# Minibinder variants against a Burkholderiales immunity protein 35 domain

The binder covered a surface made of a helix, the exposed edge of a β-strand and the adjoining loops on its target, an Immunity protein 35 domain-containing protein from Burkholderiales. All structures and binding outcomes here were computed, and none was measured experimentally.

Target sequence: MDFSKARRIAEAWVDIVTESNSELDRDLTITKPYGWMFCWNSKKFLADRTVEENALVGNVPIFIDRVNGELLCVGPFGLAGPRGVHWFAEYEASIPPARLLMTPEQPHWES

Starting binder, 66 residues: SFKEHLKKLKKKYAKYGIDIEYEDGEVLITVRLPIGLPPDASEEEVEEAEKNIKDLLRDFVRDLAQ

The two are predicted to dock like this:
């Protein structure tokens, strides 16, 4: 799976879960050799980061694995939840080490 | 009860890659979807994957709210 397709899937997720009130936070995207972690927030917050009241709480990142084509999200859908944060470390520890040596595909938001 | 409601949803949605845990008053939802889009997927294949994800999540969120 390439970045362009992963991005579209992550955008579809956020759009549905938040009824179009949120979008991907491009600046916080984490790139791994084996996929991308997409962060997201309210459109209002992303338009003006100085208005902290608009920042979401419990907005769990969406991971897309480019190798096996899976989408993973652990935590409440739009609800505050403390336990979702450590799941990614466990996921990364479970994958074959060879995937860490792959050449990452950097995000390209300009297409 | 709310706990019984979650047990029913866990059973119904397990085949779609959605798991639900209820622990210490917290709900943990794990979603693992096999999207499987190749780099050369057509626009139509991408649109179908988007539609399938939207339909699944729309149904799941609705059922959670019942």

In the starting model, the binder's second strand and the loop after it formed backbone hydrogen bonds with target G69, L71, C73 and G75. That loop also covered target M1 and I9, while the binder's second helix lay along the target helix from K5 to I16. Each trial mutated the current lead, meaning the best binder up to that point, and was compared with it.

## Trial 1: P39D+I53L

With P39D+I53L, predicted affinity increased greatly, and the variant became the current lead. In the binder's loop, P39 had offered only a backbone hydrogen bond to target K5. D39 kept it, rested against target M1 and added hydrogen bonds to the backbone of M1 and D2, despite the like charge of D2. In the second helix, L53 touched target W13 where I53 had touched I9. Binder K54 also gained a salt bridge to target D15. Anchoring the target's N-terminus plausibly helped, but neither mutation was tested alone.

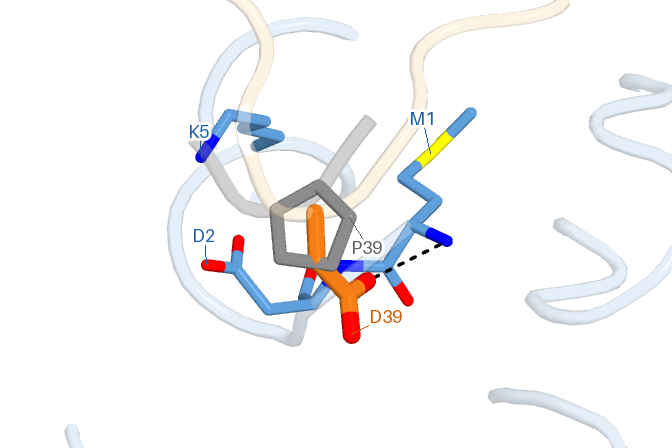
P39D beside target M1, D2 and K5, with the old side chain in gray, the new one in orange and target residues in blue. These views use one predicted model apiece and draw its polar contacts as dashes; the text goes by what most predictions agree on, which may be fewer bonds.

## Trial 2: V27A+E43S

Predicted binding was weaker with V27A+E43S, so neither mutation was kept. Serine at helix position 43 gave up the salt bridge to target R8. The binder also shifted: A27 took over the backbone hydrogen bond to target G75 from I29, and binder V31 lost its contacts with target W13 and C73. The missing charge, the altered strand pairing or both could explain the decline.

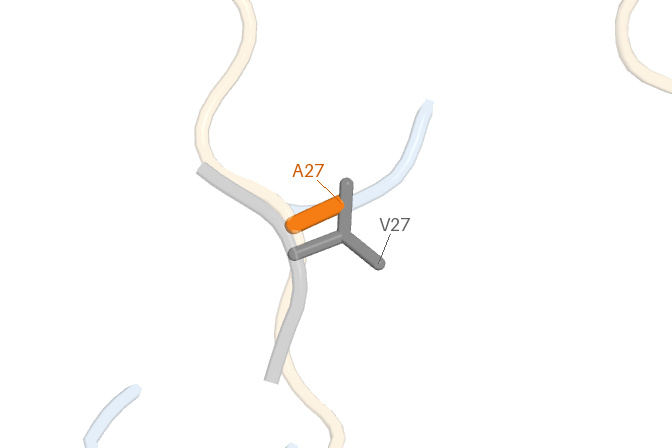
V27A, with the previous binder superimposed on the new pose.

## Trial 3: L28F+D39E

L28F+D39E lowered predicted affinity. On the binder's second strand, L28 had rested against target V74, G75 and R83, whereas phenylalanine met F77 instead. E39 kept the negative charge but only grazed target M1 and K5, without the hydrogen bonds of D39. This suggests that the short reach of aspartate mattered as well as its charge.

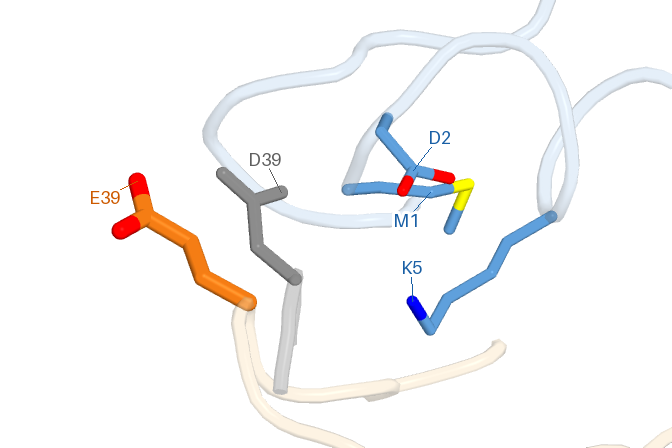
D39E near target M1, D2 and K5.

## Trial 4: E26D+I29L

The modelled interface deteriorated sharply after E26D+I29L. Neither acid at strand position 26 held a steady target contact, and L29 retained the backbone hydrogen bond to target G75. The losses lay elsewhere: binder E21 parted from target R83, binder I35 from target L71, and binder L53 from target W13. Leucine generally favors strands less than β-branched isoleucine does, but the local contacts did not explain so large a drop.

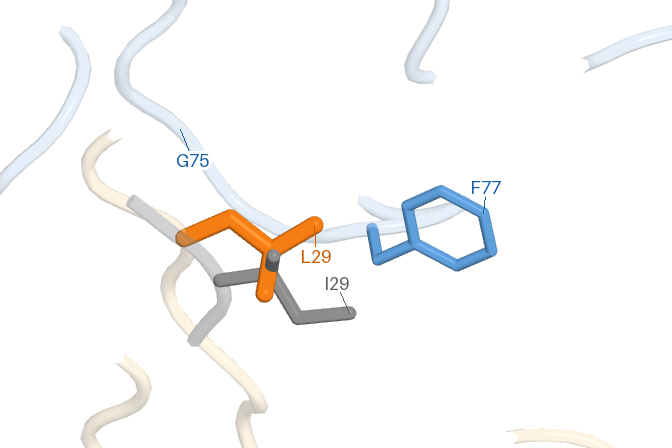
I29L alongside target G75 and F77.

## Trial 5: L28S+I29V

Predicted affinity decreased with L28S+I29V. The small, polar serine only brushed target G75 and P76, leaving the surface that leucine had covered, while V29 preserved the backbone bond to G75. Binder E21 also lost its salt bridge to target R83. Reduced nonpolar contact along the strand is a reasonable explanation, though the two mutations were not separated.

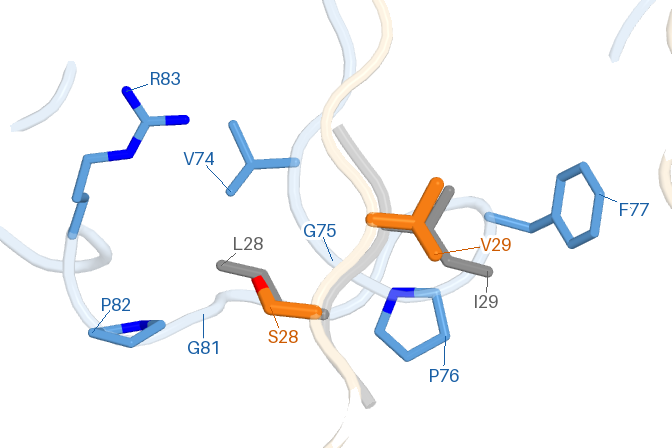
L28S+I29V with the target stretches V74 to F77 and G81 to R83.

## Trial 6: D39M+E43Y

For D39M+E43Y, predicted binding was far weaker. The variant could not be placed reliably on the target, so its contacts could not be read. In the current lead, D39 had bonded to the target's N-terminal backbone and E43 had paired with target R8. Replacing both carboxylates with bulkier neutral groups probably removed two polar anchors at once.

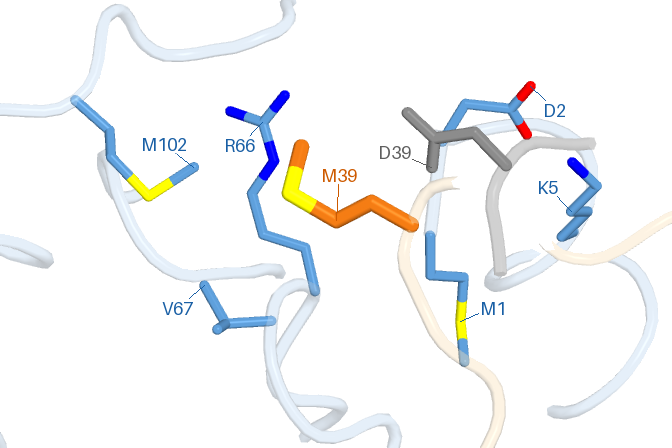
D39M with target residues including M1, D2 and K5.

## Trial 7: E50W+R58L

E50W+R58L was expected to reduce affinity. In the second helix, W50 spread over target R8, I9 and A12 but could not replace the glutamate's salt bridge to R8. L58 touched target I16, as arginine had. The pose moved and the strand pairing slipped by two residues, with binder V27 and I29 taking the backbone bonds formerly made by I29 and V31. The large indole may have been hard to fit between the helices.

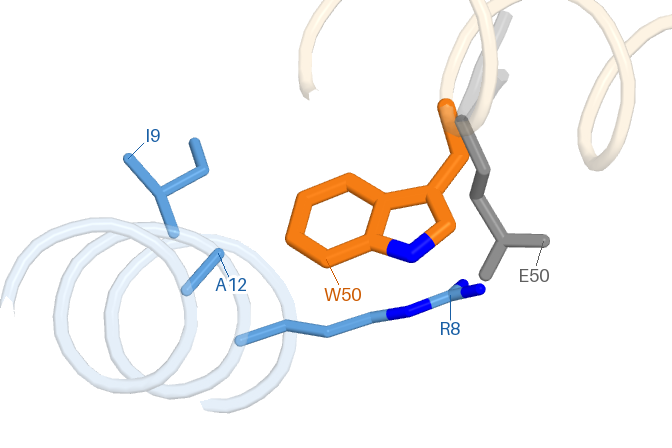
E50W against target R8, I9 and A12, with the previous binder superimposed on the new pose.

## Trial 8: E23R+P38V

Predicted affinity was much lower with E23R+P38V. On the binder's first strand, E23 had formed a salt bridge with target R83, and arginine put a positive charge there instead. Loop position 38 made only glancing contact with target M1 and K5 as either residue. Charge repulsion is the likelier cause, although losing proline could also have loosened the loop, and binder K54 no longer paired with target D15.

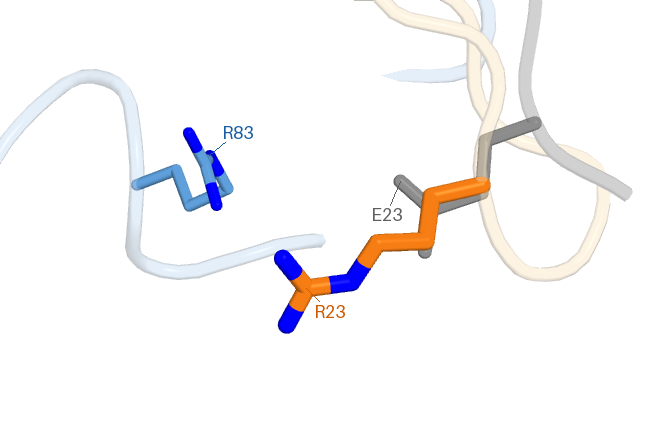
E23R next to target R83.

## Trial 9: L28Y+E43W

L28Y+E43W weakened predicted binding. Y28 lay against target P76 and F77, away from the leucine's partners, and W43 covered target S4, K5 and R8 without a salt bridge. In the binder's loop, I35 lost its hold on target M1 and I9, and G36 lost its backbone bond to target G69. The new aromatic contacts apparently did not make up for these losses.

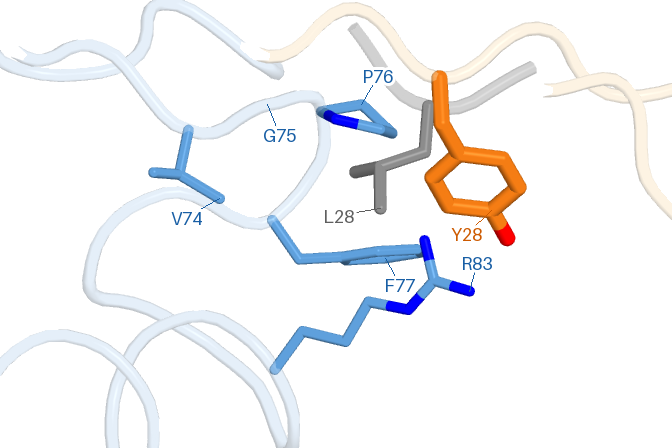
L28Y among target V74, G75, P76, F77 and R83.

## Trial 10: F2R+E21D

F2R+E21D made predicted binding much stronger, and both mutations entered the current lead. On the first strand, D21 kept the salt bridge to target R83 and added a hydrogen bond to it involving the backbone. R2, in the first helix, skimmed target L79, where phenylalanine had made no steady contact. Binder E26 now also paired with R83, while binder V27 and I29 settled against target L79 and P76, respectively. A closer fit around this target loop may explain the gain, which cannot be assigned to either mutation alone.

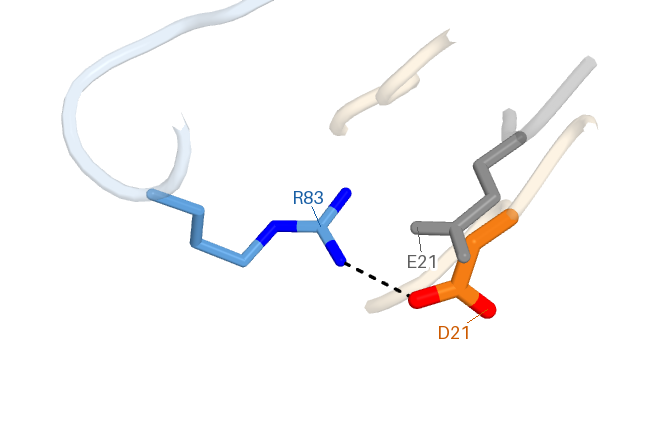
E21D beside target R83.

## Trial 11: I35T+K54I

Predicted affinity decreased steeply with I35T+K54I, and no dependable bound arrangement emerged. In the loop, I35 had covered target M1 and I9, a nonpolar patch less suited to threonine. In the helix, K54 had lain across target A12 and I16 while pairing with D15, a charge interaction isoleucine cannot supply. Either loss could have unsettled the complex.

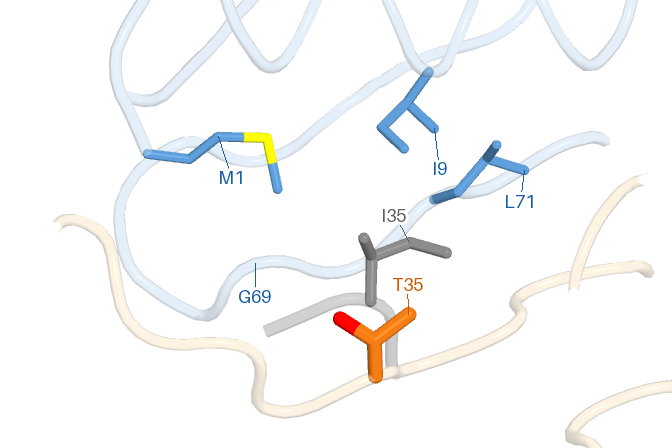
I35T with target M1, I9, G69 and L71, the variant superimposed on the earlier pose.

## Trial 12: L28M+R58H

With L28M+R58H, the modelled interface deteriorated greatly. L28 had by now come to rest on target A80 and R83, whereas methionine contacted V74, G75 and R83. Its binder neighbors V27 and I29 lost their packing against target L79 and P76. H58 scarcely reached target I16, which the long arginine had covered. The binder thus seemed to loosen at both the target's loop and its helix.

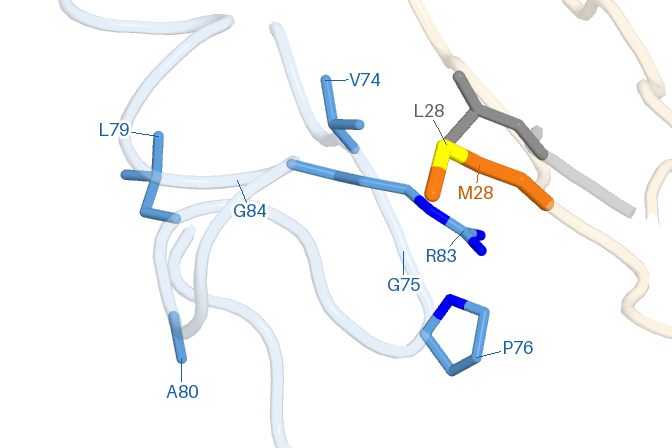
L28M amid target residues including V74, G75, A80 and R83.

## Trial 13: D39W+E50Q

D39W+E50Q was expected to reduce affinity substantially. W39 kept only the backbone hydrogen bond to target K5, and binder L37 lost contact with target M1. Q50 still lay on target R8 and A12 and hydrogen-bonded to R8, but the neutral amide formed no salt bridge. The result fit a preference for acids at these positions without showing which mattered more.

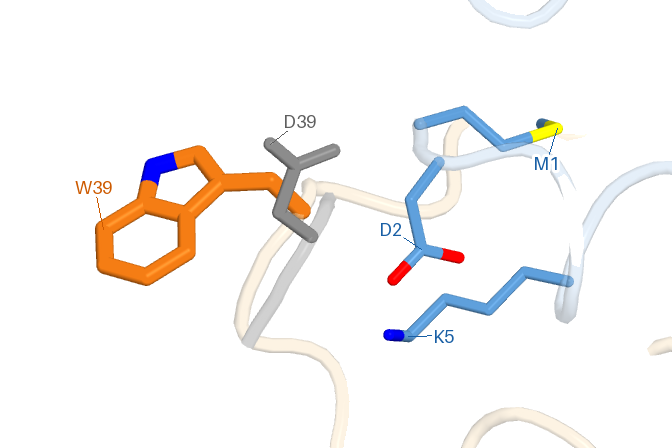
D39W near target M1, D2 and K5.

## Trial 14: L33I+E47M

Predicted affinity was higher with L33I+E47M, which became the current lead. I33 preserved the strand's backbone bond to target L71 but no longer packed against that residue. Helix position 47 had only marginal contact with target R8 before and after, and binder I29 lost contact with target L79. These changes did not account for the improvement.

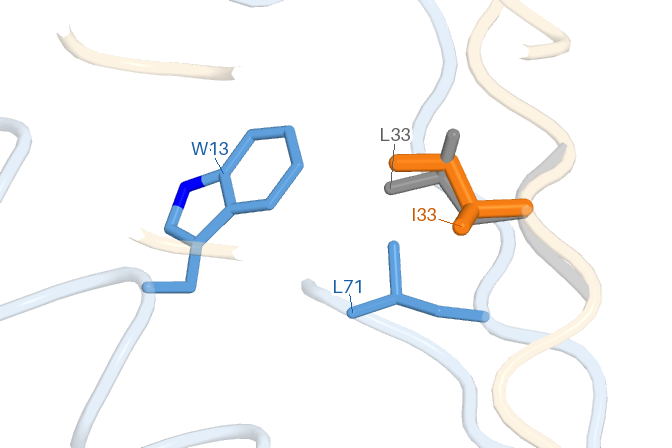
L33I with target W13 and L71.

## Trial 15: D21E+E26D

D21E+E26D left predicted affinity essentially unchanged, and the current lead stayed in place. E21 retained the salt bridge to target R83 but not the extra hydrogen bond. D26 lost both of the glutamate's links to R83 and only grazed target L79. The acids around R83 may therefore have been partly redundant, which also cautions against crediting E21D alone for trial 10.

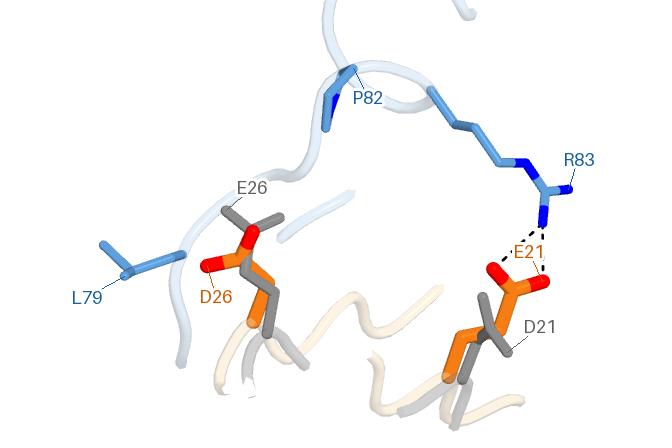
D21E+E26D around target L79, P82 and R83.

## Trial 16: V31L+E50W

Predicted binding became far weaker with V31L+E50W, and the binder's position was too uncertain to interpret. V31 had sat in the middle of the paired strand, touching target W13 and C73 and bonding to the C73 backbone. Leucine may have crowded that site. Tryptophan again removed the charge that had paired with target R8, as in trial 7.

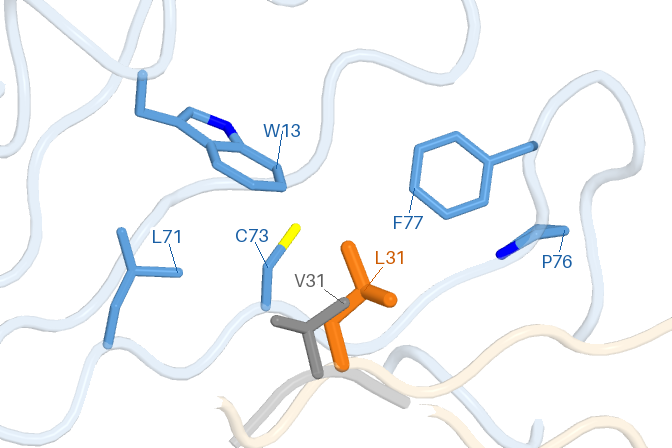
V31L among target W13, L71, C73, P76 and F77.

## Trial 17: M47S+K54I

M47S+K54I lowered predicted affinity considerably. Position 47 remained at the fringe of target R8. I54 still touched target I16 but lost the lysine's contact with A12 and its salt bridge to D15. Farther away, binder D21 and E26 lost hydrogen bonds to target R83. Both trials containing K54I fared badly, suggesting that the lysine was important, although each carried a second mutation.

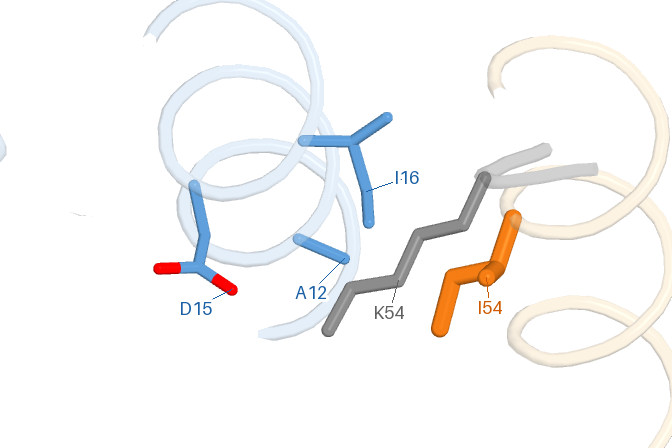
K54I facing target A12, D15 and I16.

## Trial 18: E26H+I33V

The modelled interface deteriorated markedly with E26H+I33V. H26 had no steady partner in place of the glutamate's links to target R83, and binder D21 also lost its hydrogen bond there. V33 kept the backbone bond to target L71. Similar losses at R83 had been tolerated in trial 15, so the cause may instead have been the removal of a negative charge or the smaller side chain at position 33.

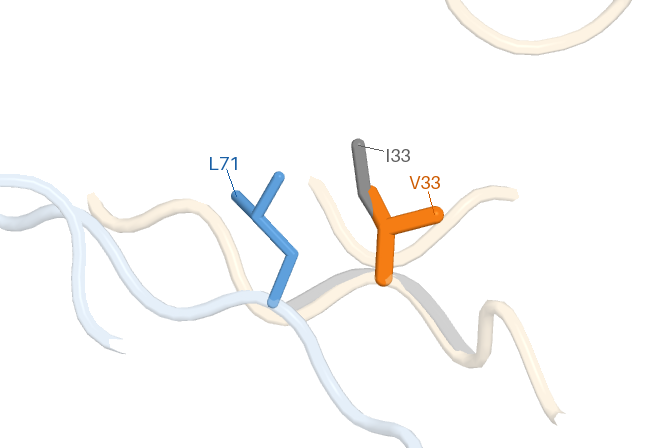
I33V beside target L71.

## What the predictions favor

The best design overall came from trial 14 and carried F2R+E21D+L33I+P39D+E47M+I53L. Its predicted binding was far stronger than that of the starting binder, and its interface was modelled with confidence.

Final binder: SRKEHLKKLKKKYAKYGIDIDYEDGEVLITVRIPIGLPDDASEEEVMEAEKNLKDLLRDFVRDLAQ

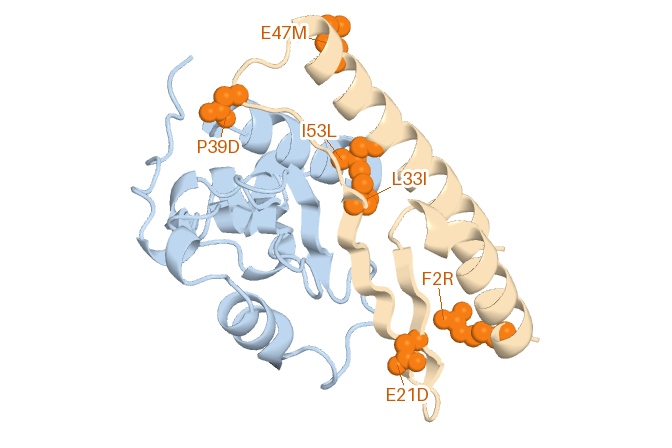
The final complex, with the target in pale blue, the binder in pale orange and side chains that differ from the start as orange spheres.

The predictions favored a binder strand paired with the target's edge, with backbone bonds from positions 29, 31 and 33 to target G75, C73 and L71. The best design used β-branched I29, V31 and I33 there, with leucine at 28 and R32 pairing with target E70. Nonpolar binder residues covered the neighboring patches: I35 and L37 on target M1 and I9, L53 and L57 on target W13, and F60, V61 and L64 on target F77.

Around this core, the models favored a short aspartate at binder position 39 for the target's N-terminal backbone, glutamates at 43 and 50 for target R8, and acids at 21, 23 and 26 near target R83. Long basic side chains suited the second helix, where K54 reached target D15 and R58 lay over target I16.

Because mutations came in pairs, advice on any single position remains an inference. The predictions argued against a positive charge facing target R83, against replacing binder L28 or making I35 polar, and against leucine at 29 or 31. Most consistently, they disfavored trading the charged side chains at binder positions 39, 43, 50 and 54 for neutral ones, even when a large aromatic ring touched more of the target.